Engineer: The binder covers a mostly helical surface on a DUF86 domain-containing protein from Methanosarcinales.

The target sequence is: MEIDQDVIESKLDIIERNLEFLDEFEYTDSEEFLGSYRGVQAAKYSLLEITECCIDIASHIIAVKSMGRAEEYRGMFHLLGEKGVIEKDLAERLGDLAGFRNLLVHRYGDVDNAVVLEMIQSELADVVEFERAVVRFVDRGQ

The starting minibinder, 89 residues long, is: MEELERRMREIFEVMVYVVLHALTRESVARVKRRIRQLPPVAARVLERLFRQMMVAKERAGEGGDEELAREWEEEFRGALRRVMRALAR

In silico complex, binder last:
């Protein structure tokens, strides 16, 4: 089976739109961020949408290339690392991002919003690296 | 088609220069404005590539610029193919 490039491009567009929005928080200090309920809620949603798209891309590749089974989102990135789609160190860090996404979905009120800002300012480079690896994988015909 | 390819190549060469030698908020903004003058599909693809280049340079640190530029050339050629495929649909 062949990777659906339209699915990949659609997810990449959503990721980039959210990354561009989150760029506005790159230099925001913690007090300013925490003082903006609207900003915090928007940032949390953008992080969810980004991580959902990364998971969707991983799921699509795994299914289309018959790479095996992963029961949890963290396992999906591990599998991509095992199969050489992404570097193994990157797979581990994306698994951590999937863990954070689960906190946002299931433990919504318990998420420390200062950690949300830290994720925005220091951890999204891994998403960009994932996008690059996916594009390379698709471009090379797998 | 040849005109779009030429415009994308010209912008890509500016992207390489900016990322390697002149990376500031102002230079990034100027490059983005040029990218956004392209048809939407080309602009989206090149903006993604630009972000990927900046992250790659940040993680590489000092040294290795020639190697990065070679990788980016390959990635640009892939980006161009994807844009042309999208416009053909």
């Amino acid at each position: 089976m062949e990777i659906d490039q339209d699915v990949i491009e659609s997810k990449l567009d959503i990721i980039e739109r959210n990354l561009e929005f989150l760029d506005e928080f790159e230099y925001t200090d913690s007090e300013e961020f925490l003082g903006s309920y609207r900003g915090v809620q928007a940032a949390k949603y953008s992080l969810l949408e980004i991580t959902e798209c990364c998971i969707d891309i991983a799921s699509h590749i795994i299914a289309v290339k018959s790479m095996g089974r992963a029961e949890e989102y963290r396992g999906m990135f591990h599998l991509l690392g095992e199969k050489g789609v992404i570097e193994k160190d990157l797979a581990e860090r994306l698994g951590d991002l999937a863990g954070f996404r689960n906190l946002l979905v299931h433990r919504y009120g318990d998420v420390d919003n200062a950690v949300v800002l830290e994720m925005i300012q220091s951890e999204l480079a891994d998403v960009v690296e994932f996008e690059r690896a996916v594009v390379r994988f698709v471009d090379r015909g797998q | 088609m040849e005109e779009l390819e030429r415009r994308m190549r010209e912008i890509f060469e500016v992207m390489v220069y900016v990322v390697l030698h002149a990376l500031t908020r102002e230079s990034v903004a100027r490059v983005k404005r040029r990218i956004r003058q392209l048809p939407p599909v080309a602009a989206r693809v090149l903006e993604r590539l630009f972000r990927q280049m900046m992250v790659a340079k940040e993680r590489a640190g000092e040294g290795g610029d020639e190697e990065l530029a070679r990788e980016w050339e390959e990635e640009f050629r892939g980006a161009l193919r994807r844009v042309m495929r999208a416009l053909a649909r």

What does that surface offer?

Analyst: The target presents an acidic stretch of D6, E9, D13, E16, E20 and D23. Alongside lie the small nonpolar A125, V128 and V135, more acids at D126, E129 and D139, and a basic pair, R132 and R136. The binder meets them mainly with helices 3 and 4. Every structure and outcome here is computed, and none has been checked by experiment.

Engineer: Each design edits the best binder so far, the incumbent. Are E to W at position 71 and E to Q at position 75 predicted to let it engage the target more strongly?

Analyst: No, far less strongly, by prediction. In the incumbent's helix 4, E71 forms a salt bridge with target R132, and E75 with both R132 and R136. The variant cannot be placed reliably, so losing those negative charges is only a plausible explanation.

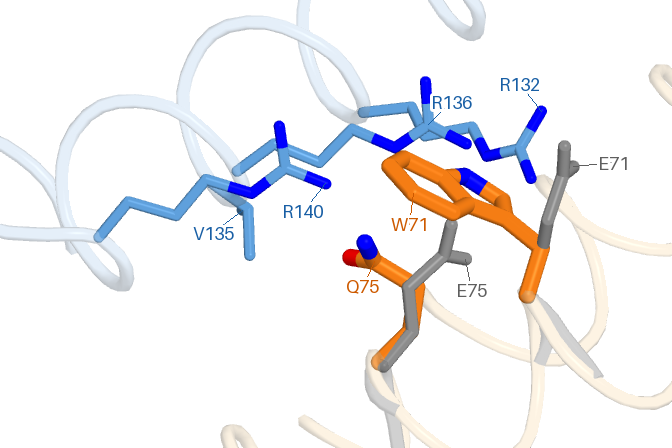
E to W at position 71 and E to Q at position 75 are overlaid on the incumbent's pose, with old side chains gray, new ones orange and target R132, V135, R136 and R140 blue. Each close-up shows one of several predicted models, with close polar atoms joined by dashes; the text goes by what most predictions agree on, which may be fewer bonds.

Engineer: Following E to F at position 75 and R to K at position 85, how does the binder compare?

Analyst: It is predicted to bind far worse. Phenylalanine cannot reproduce E75's salt bridges, and the other edit replaces the arginine that hydrogen bonds to target Q5. The modelled complex is too uncertain to show what either new residue does.

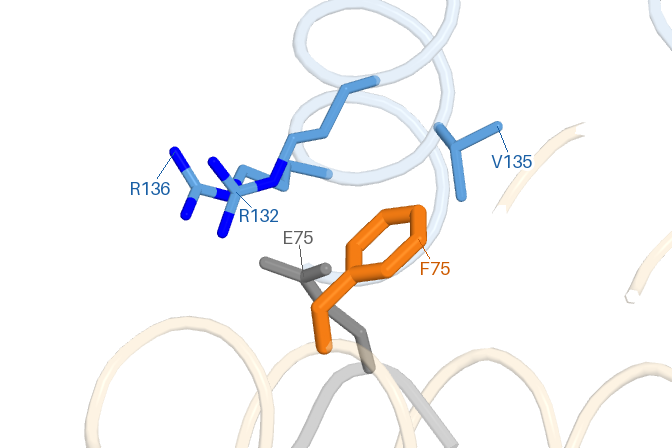
E to F at position 75 is overlaid on the incumbent's pose beside target R132, V135 and R136.

Engineer: Would a design with E to Y at position 75 and R to K at position 81 outcompete the incumbent?

Analyst: No, it is expected to lose. Y75 rests against target V135 but gives up the bridges to R132 and R136. R81 only grazes target D139, and K81 makes no lasting contact. The new packing seems a poor trade for charge pairing.

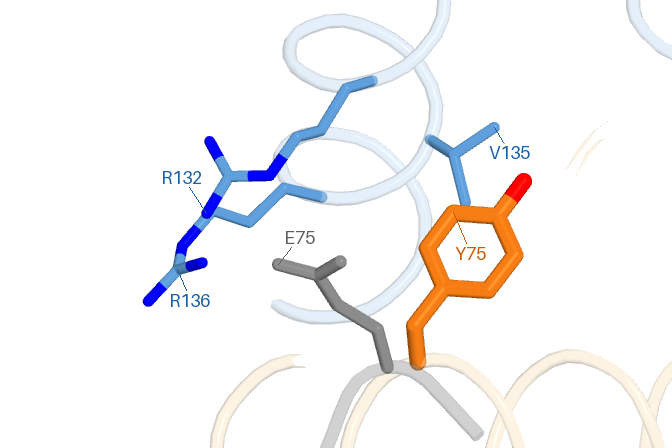
E to Y at position 75 is shown with target R132, V135 and R136.

Engineer: Will E to L at position 47 and E to D at position 75 strengthen predicted binding?

Analyst: Yes, predicted binding is stronger, and this design becomes the incumbent. On helix 3, E47 sits near target E20, acid against acid, whereas the neutral L47 just brushes E16. D75 keeps both arginine bridges. Binder E74 also gains a bridge to target R136, and binder R82 now leans on V135. Relieved repulsion may help, but neither edit is tested alone.

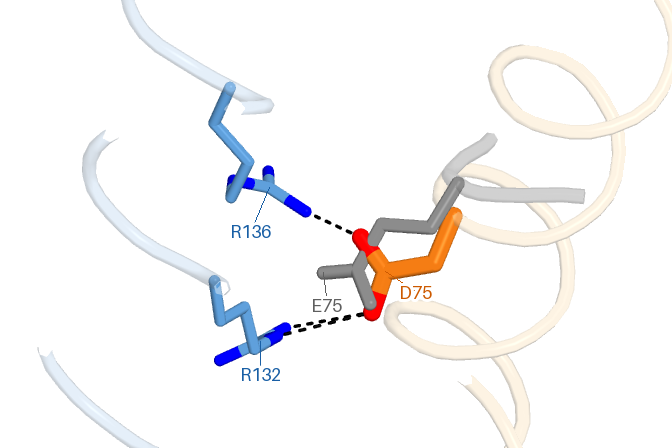
E to D at position 75 is shown with target R132 and R136.

Engineer: After R to N at position 48 and R to H at position 89, how does it compare with the new incumbent?

Analyst: It binds worse in the prediction. R48, on helix 3, bridges target E9 and D13 and lies against L12 and E16, while N48 offers just a hydrogen bond to E131. In the terminal loop, H89 reduces a bridge with target D6 to a glancing touch. Both edits remove positive charge facing acids, the likely cost.

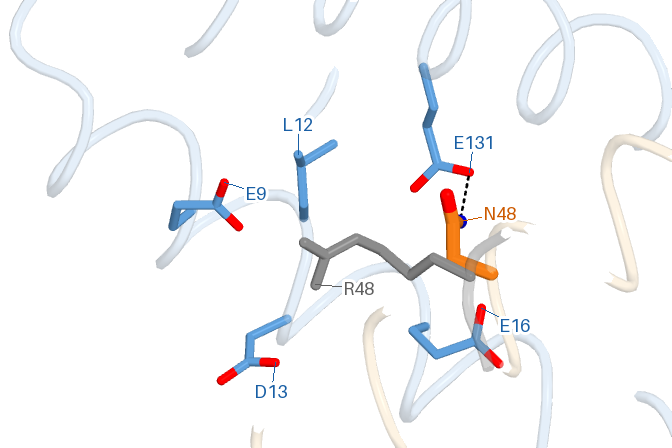
R to N at position 48 is shown with target E9, L12, D13, E16 and E131.

Engineer: Would K to W at position 32 with E to S at position 71 outcompete the incumbent?

Analyst: No, it is predicted to lose heavily. The incumbent's K32, on helix 2, bridges target D23, which W32 hardly reaches. S71 holds target R132 by a hydrogen bond in place of a salt bridge. Either lost charge pair could matter.

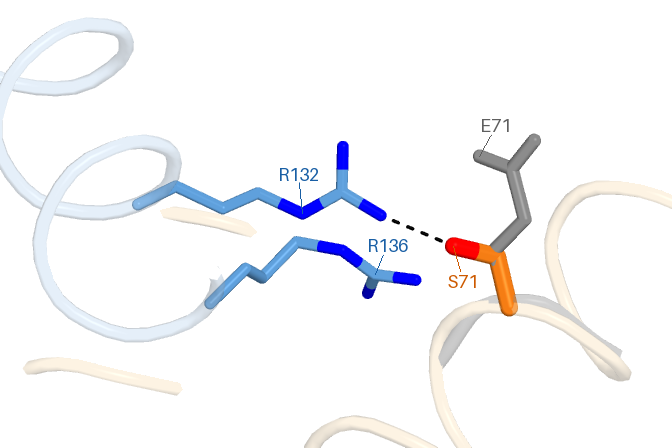
E to S at position 71 is shown with target R132 and R136.

Engineer: Do D to E at position 75 and R to Q at position 82 tighten the modelled binding?

Analyst: No, modelled binding is much weaker. R82, on helix 4, bridges target E9 and D139 and touches V135, while Q82 only hydrogen bonds to E9. E75 keeps target R132, but neither it nor binder E74 bridges R136. A new bridge from binder R81 to D139 apparently cannot compensate.

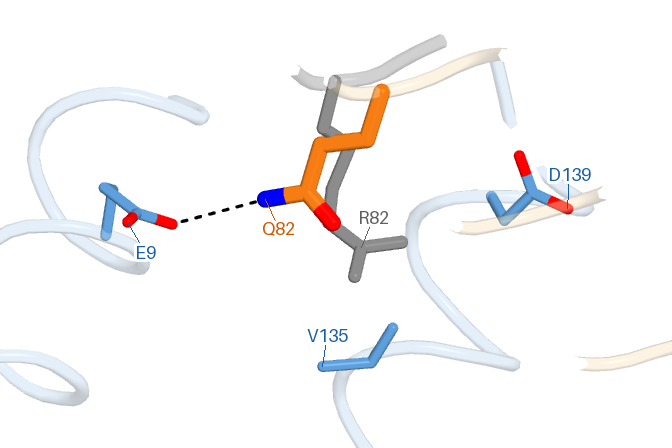
R to Q at position 82 is shown with target E9, V135 and D139.

Engineer: How does the binder compare following R to E at position 59 and E to W at position 71?

Analyst: Its computed binding is far worse. Despite sitting near target R93, R59 on helix 3 bridges D126 and E129 and rests on A125. E59 instead sets an acid beside E129, probably repelling it. W71 meanwhile loses the bridge to target R132 and merely skims the basic pair.

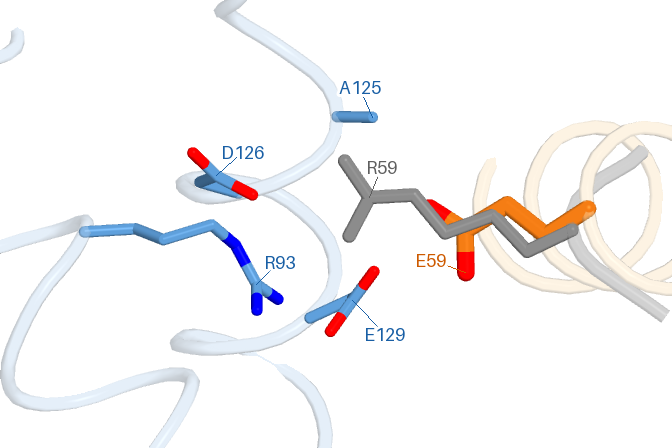
R to E at position 59 is shown with target R93, A125, D126 and E129.

Engineer: Would Q to N at position 52 with R to V at position 59 beat the incumbent to the target?

Analyst: No, it is expected to lose by a wide margin. The incumbent's Q52 lies against target V128 and R132. Asparagine is shorter, and valine cannot make R59's bridges, but without a dependable pose these remain suspicions.

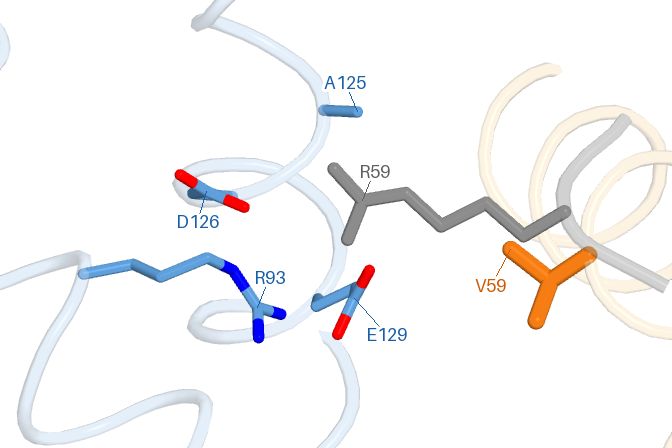
R to V at position 59 is overlaid on the incumbent's pose beside target R93, A125, D126 and E129.

Engineer: Are Q to F at position 52 and D to E at position 75 expected to give stronger engagement?

Analyst: No, predicted engagement is weaker. F52 keeps target V128 and R132 and adds E131 and V135, while E75 bridges both arginines. Yet binder R48 loses its packing with target E16, E74 its bridge to R136, and R82 its packing with V135. The larger side chains may unsettle their neighbours.

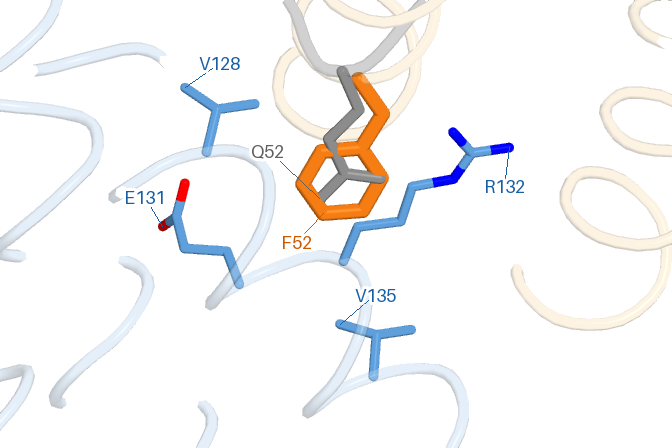
Q to F at position 52 is shown with target V128, E131, R132 and V135.

Engineer: Following L to I at position 47 and A to L at position 56, where does the binder stand?

Analyst: It is predicted to bind better and becomes the incumbent. I47 settles against target E16, which leucine only brushes. L56 reaches target R132, where alanine has no stable contact. Binder E71 gains a bridge to R136, though binder R25 leaves target Y27. A closer fit along helix 3 plausibly explains the gain, through either edit or both.

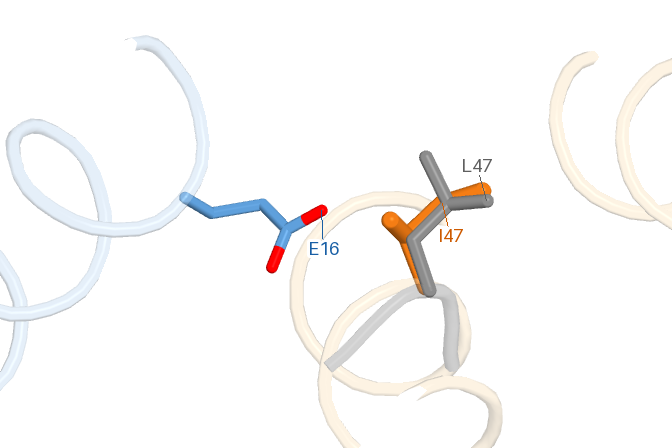
L to I at position 47 is shown with target E16.

Engineer: Would W to F at position 72 with A to R at position 86 outcompete this incumbent?

Analyst: Plausibly not. They look evenly matched in the prediction, so the incumbent stays. Neither aromatic at position 72 holds a target contact. R86 adds packing and a bridge with target E9, while binder E71 loses its bridge to R136, and these changes may cancel.

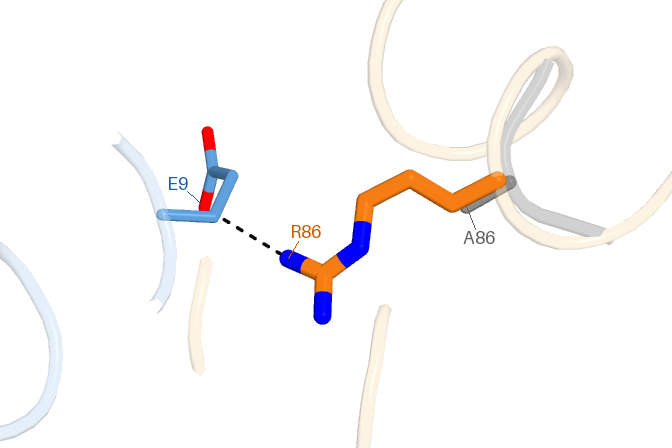
A to R at position 86 is shown with target E9.

Engineer: Will I to M at position 11 and Q to F at position 52 strengthen computed binding?

Analyst: No, computed binding is far weaker. I11, on helix 1, has no regular contact with the target, and the variant has no trustworthy placement, so contacts cannot explain this. F52 does appear in an earlier losing design, though never alone.

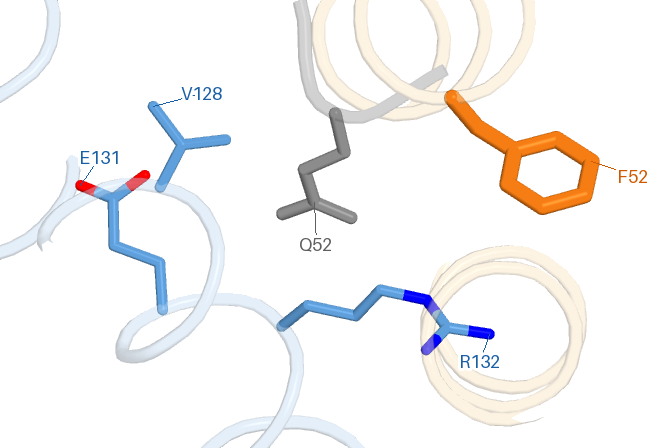
Q to F at position 52 is overlaid on the incumbent's pose beside target V128, E131 and R132.

Engineer: After R to N at position 36 and D to E at position 75, how does it compare?

Analyst: It is modelled to bind far worse. R36, on helix 2, bridges target E20, and N36 loses that contact. E75 still bridges both target arginines, but binder E71 and E74 lose their bridges to R136, and R82 slips off V135. Every return to glutamate so far costs E74 that bridge, suggesting the shorter aspartate suits this cluster.

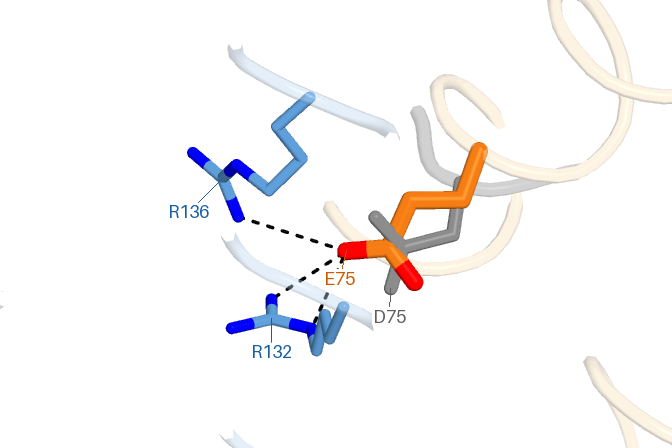
D to E at position 75 is shown with target R132 and R136.

Engineer: Would R to F at position 36 with R to K at position 82 outcompete the incumbent?

Analyst: No, it is predicted to fall far behind. F36 forfeits the bridge to target E20. K82 keeps target E9 but loses V135 and D139, the latter passing to binder R81. Binder I47's packing and R85's hydrogen bond also go. Losing R36 is again a suspect, and lysine may lack arginine's span at position 82.

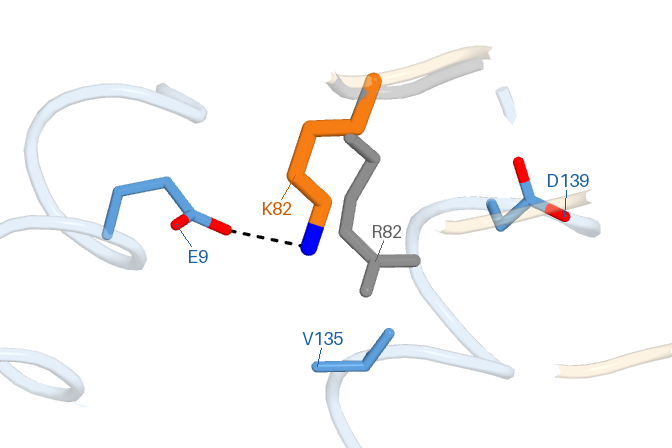
R to K at position 82 is shown with target E9, V135 and D139.

Engineer: Are E to A at position 71 and R to H at position 89 predicted to engage the target more strongly?

Analyst: No, about as strongly by prediction, and the incumbent stays. A71 gives up the bridges to target R132 and R136, and H89 the bridge to D6, while binder R25 regains target Y27. Those bridges look dispensable here. Earlier losses involving these positions may therefore owe more to their partner edits.

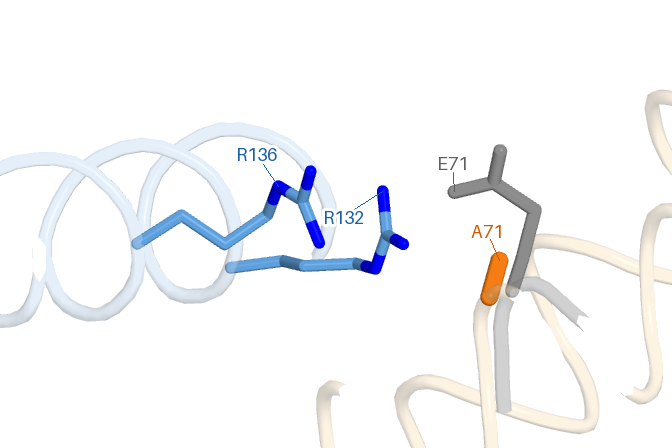
E to A at position 71 is shown with target R132 and R136.

Engineer: Following P to G at position 40 and M to R at position 54, how does the binder compare?

Analyst: Its predicted binding is far worse. Both original residues sit in helix 3 without steadily touching the target, and no reliable complex emerges. Contacts offer no explanation, though added flexibility or a misplaced charge might disturb the binder's fold.

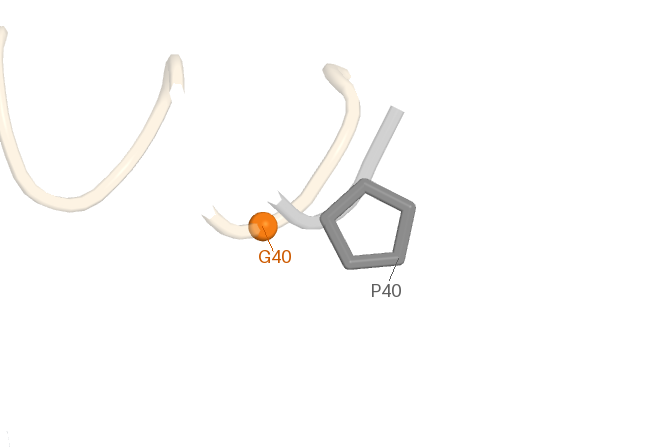
P to G at position 40 is overlaid on the incumbent's pose, with no target residue near enough to draw.

Engineer: Which design is best overall?

Analyst: The one carrying I47, L56 and D75. It has a confidently modelled interface and is predicted to bind far better than the start.

Its sequence is: MEELERRMREIFEVMVYVVLHALTRESVARVKRRIRQLPPVAARVLIRLFRQMMVLKERAGEGGDEELAREWEEDFRGALRRVMRALAR

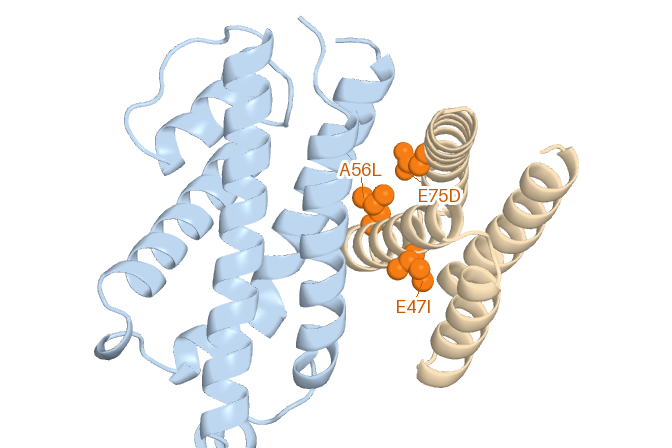
The whole final complex is shown with the target pale blue, the binder pale orange and side chains that differ from the start as orange spheres.

Engineer: What does this target want from a binder?

Analyst: The predictions favor arginines facing its acids: binder R36 at target E20, R48 at E9 and D13, R59 at D126 and E129, and R82 at E9 and D139. Binder R44 and R51 make similar bridges, but no edit tests them. Opposite target R132 and R136, they favor an acid at position 75, preferably aspartate. Along helix 3, they favor aliphatic side chains at positions 47 and 56, with glutamine kept at 52. The charges at positions 71 and 89 seem negotiable.

Since the edits come in pairs, each preference is an inference. The predictions argue against acids facing acids at positions 47 and 59, aromatics at 52 or 75, removing the arginines at 36, 48, 59 or 82, and assuming that residues without target contacts are free to change.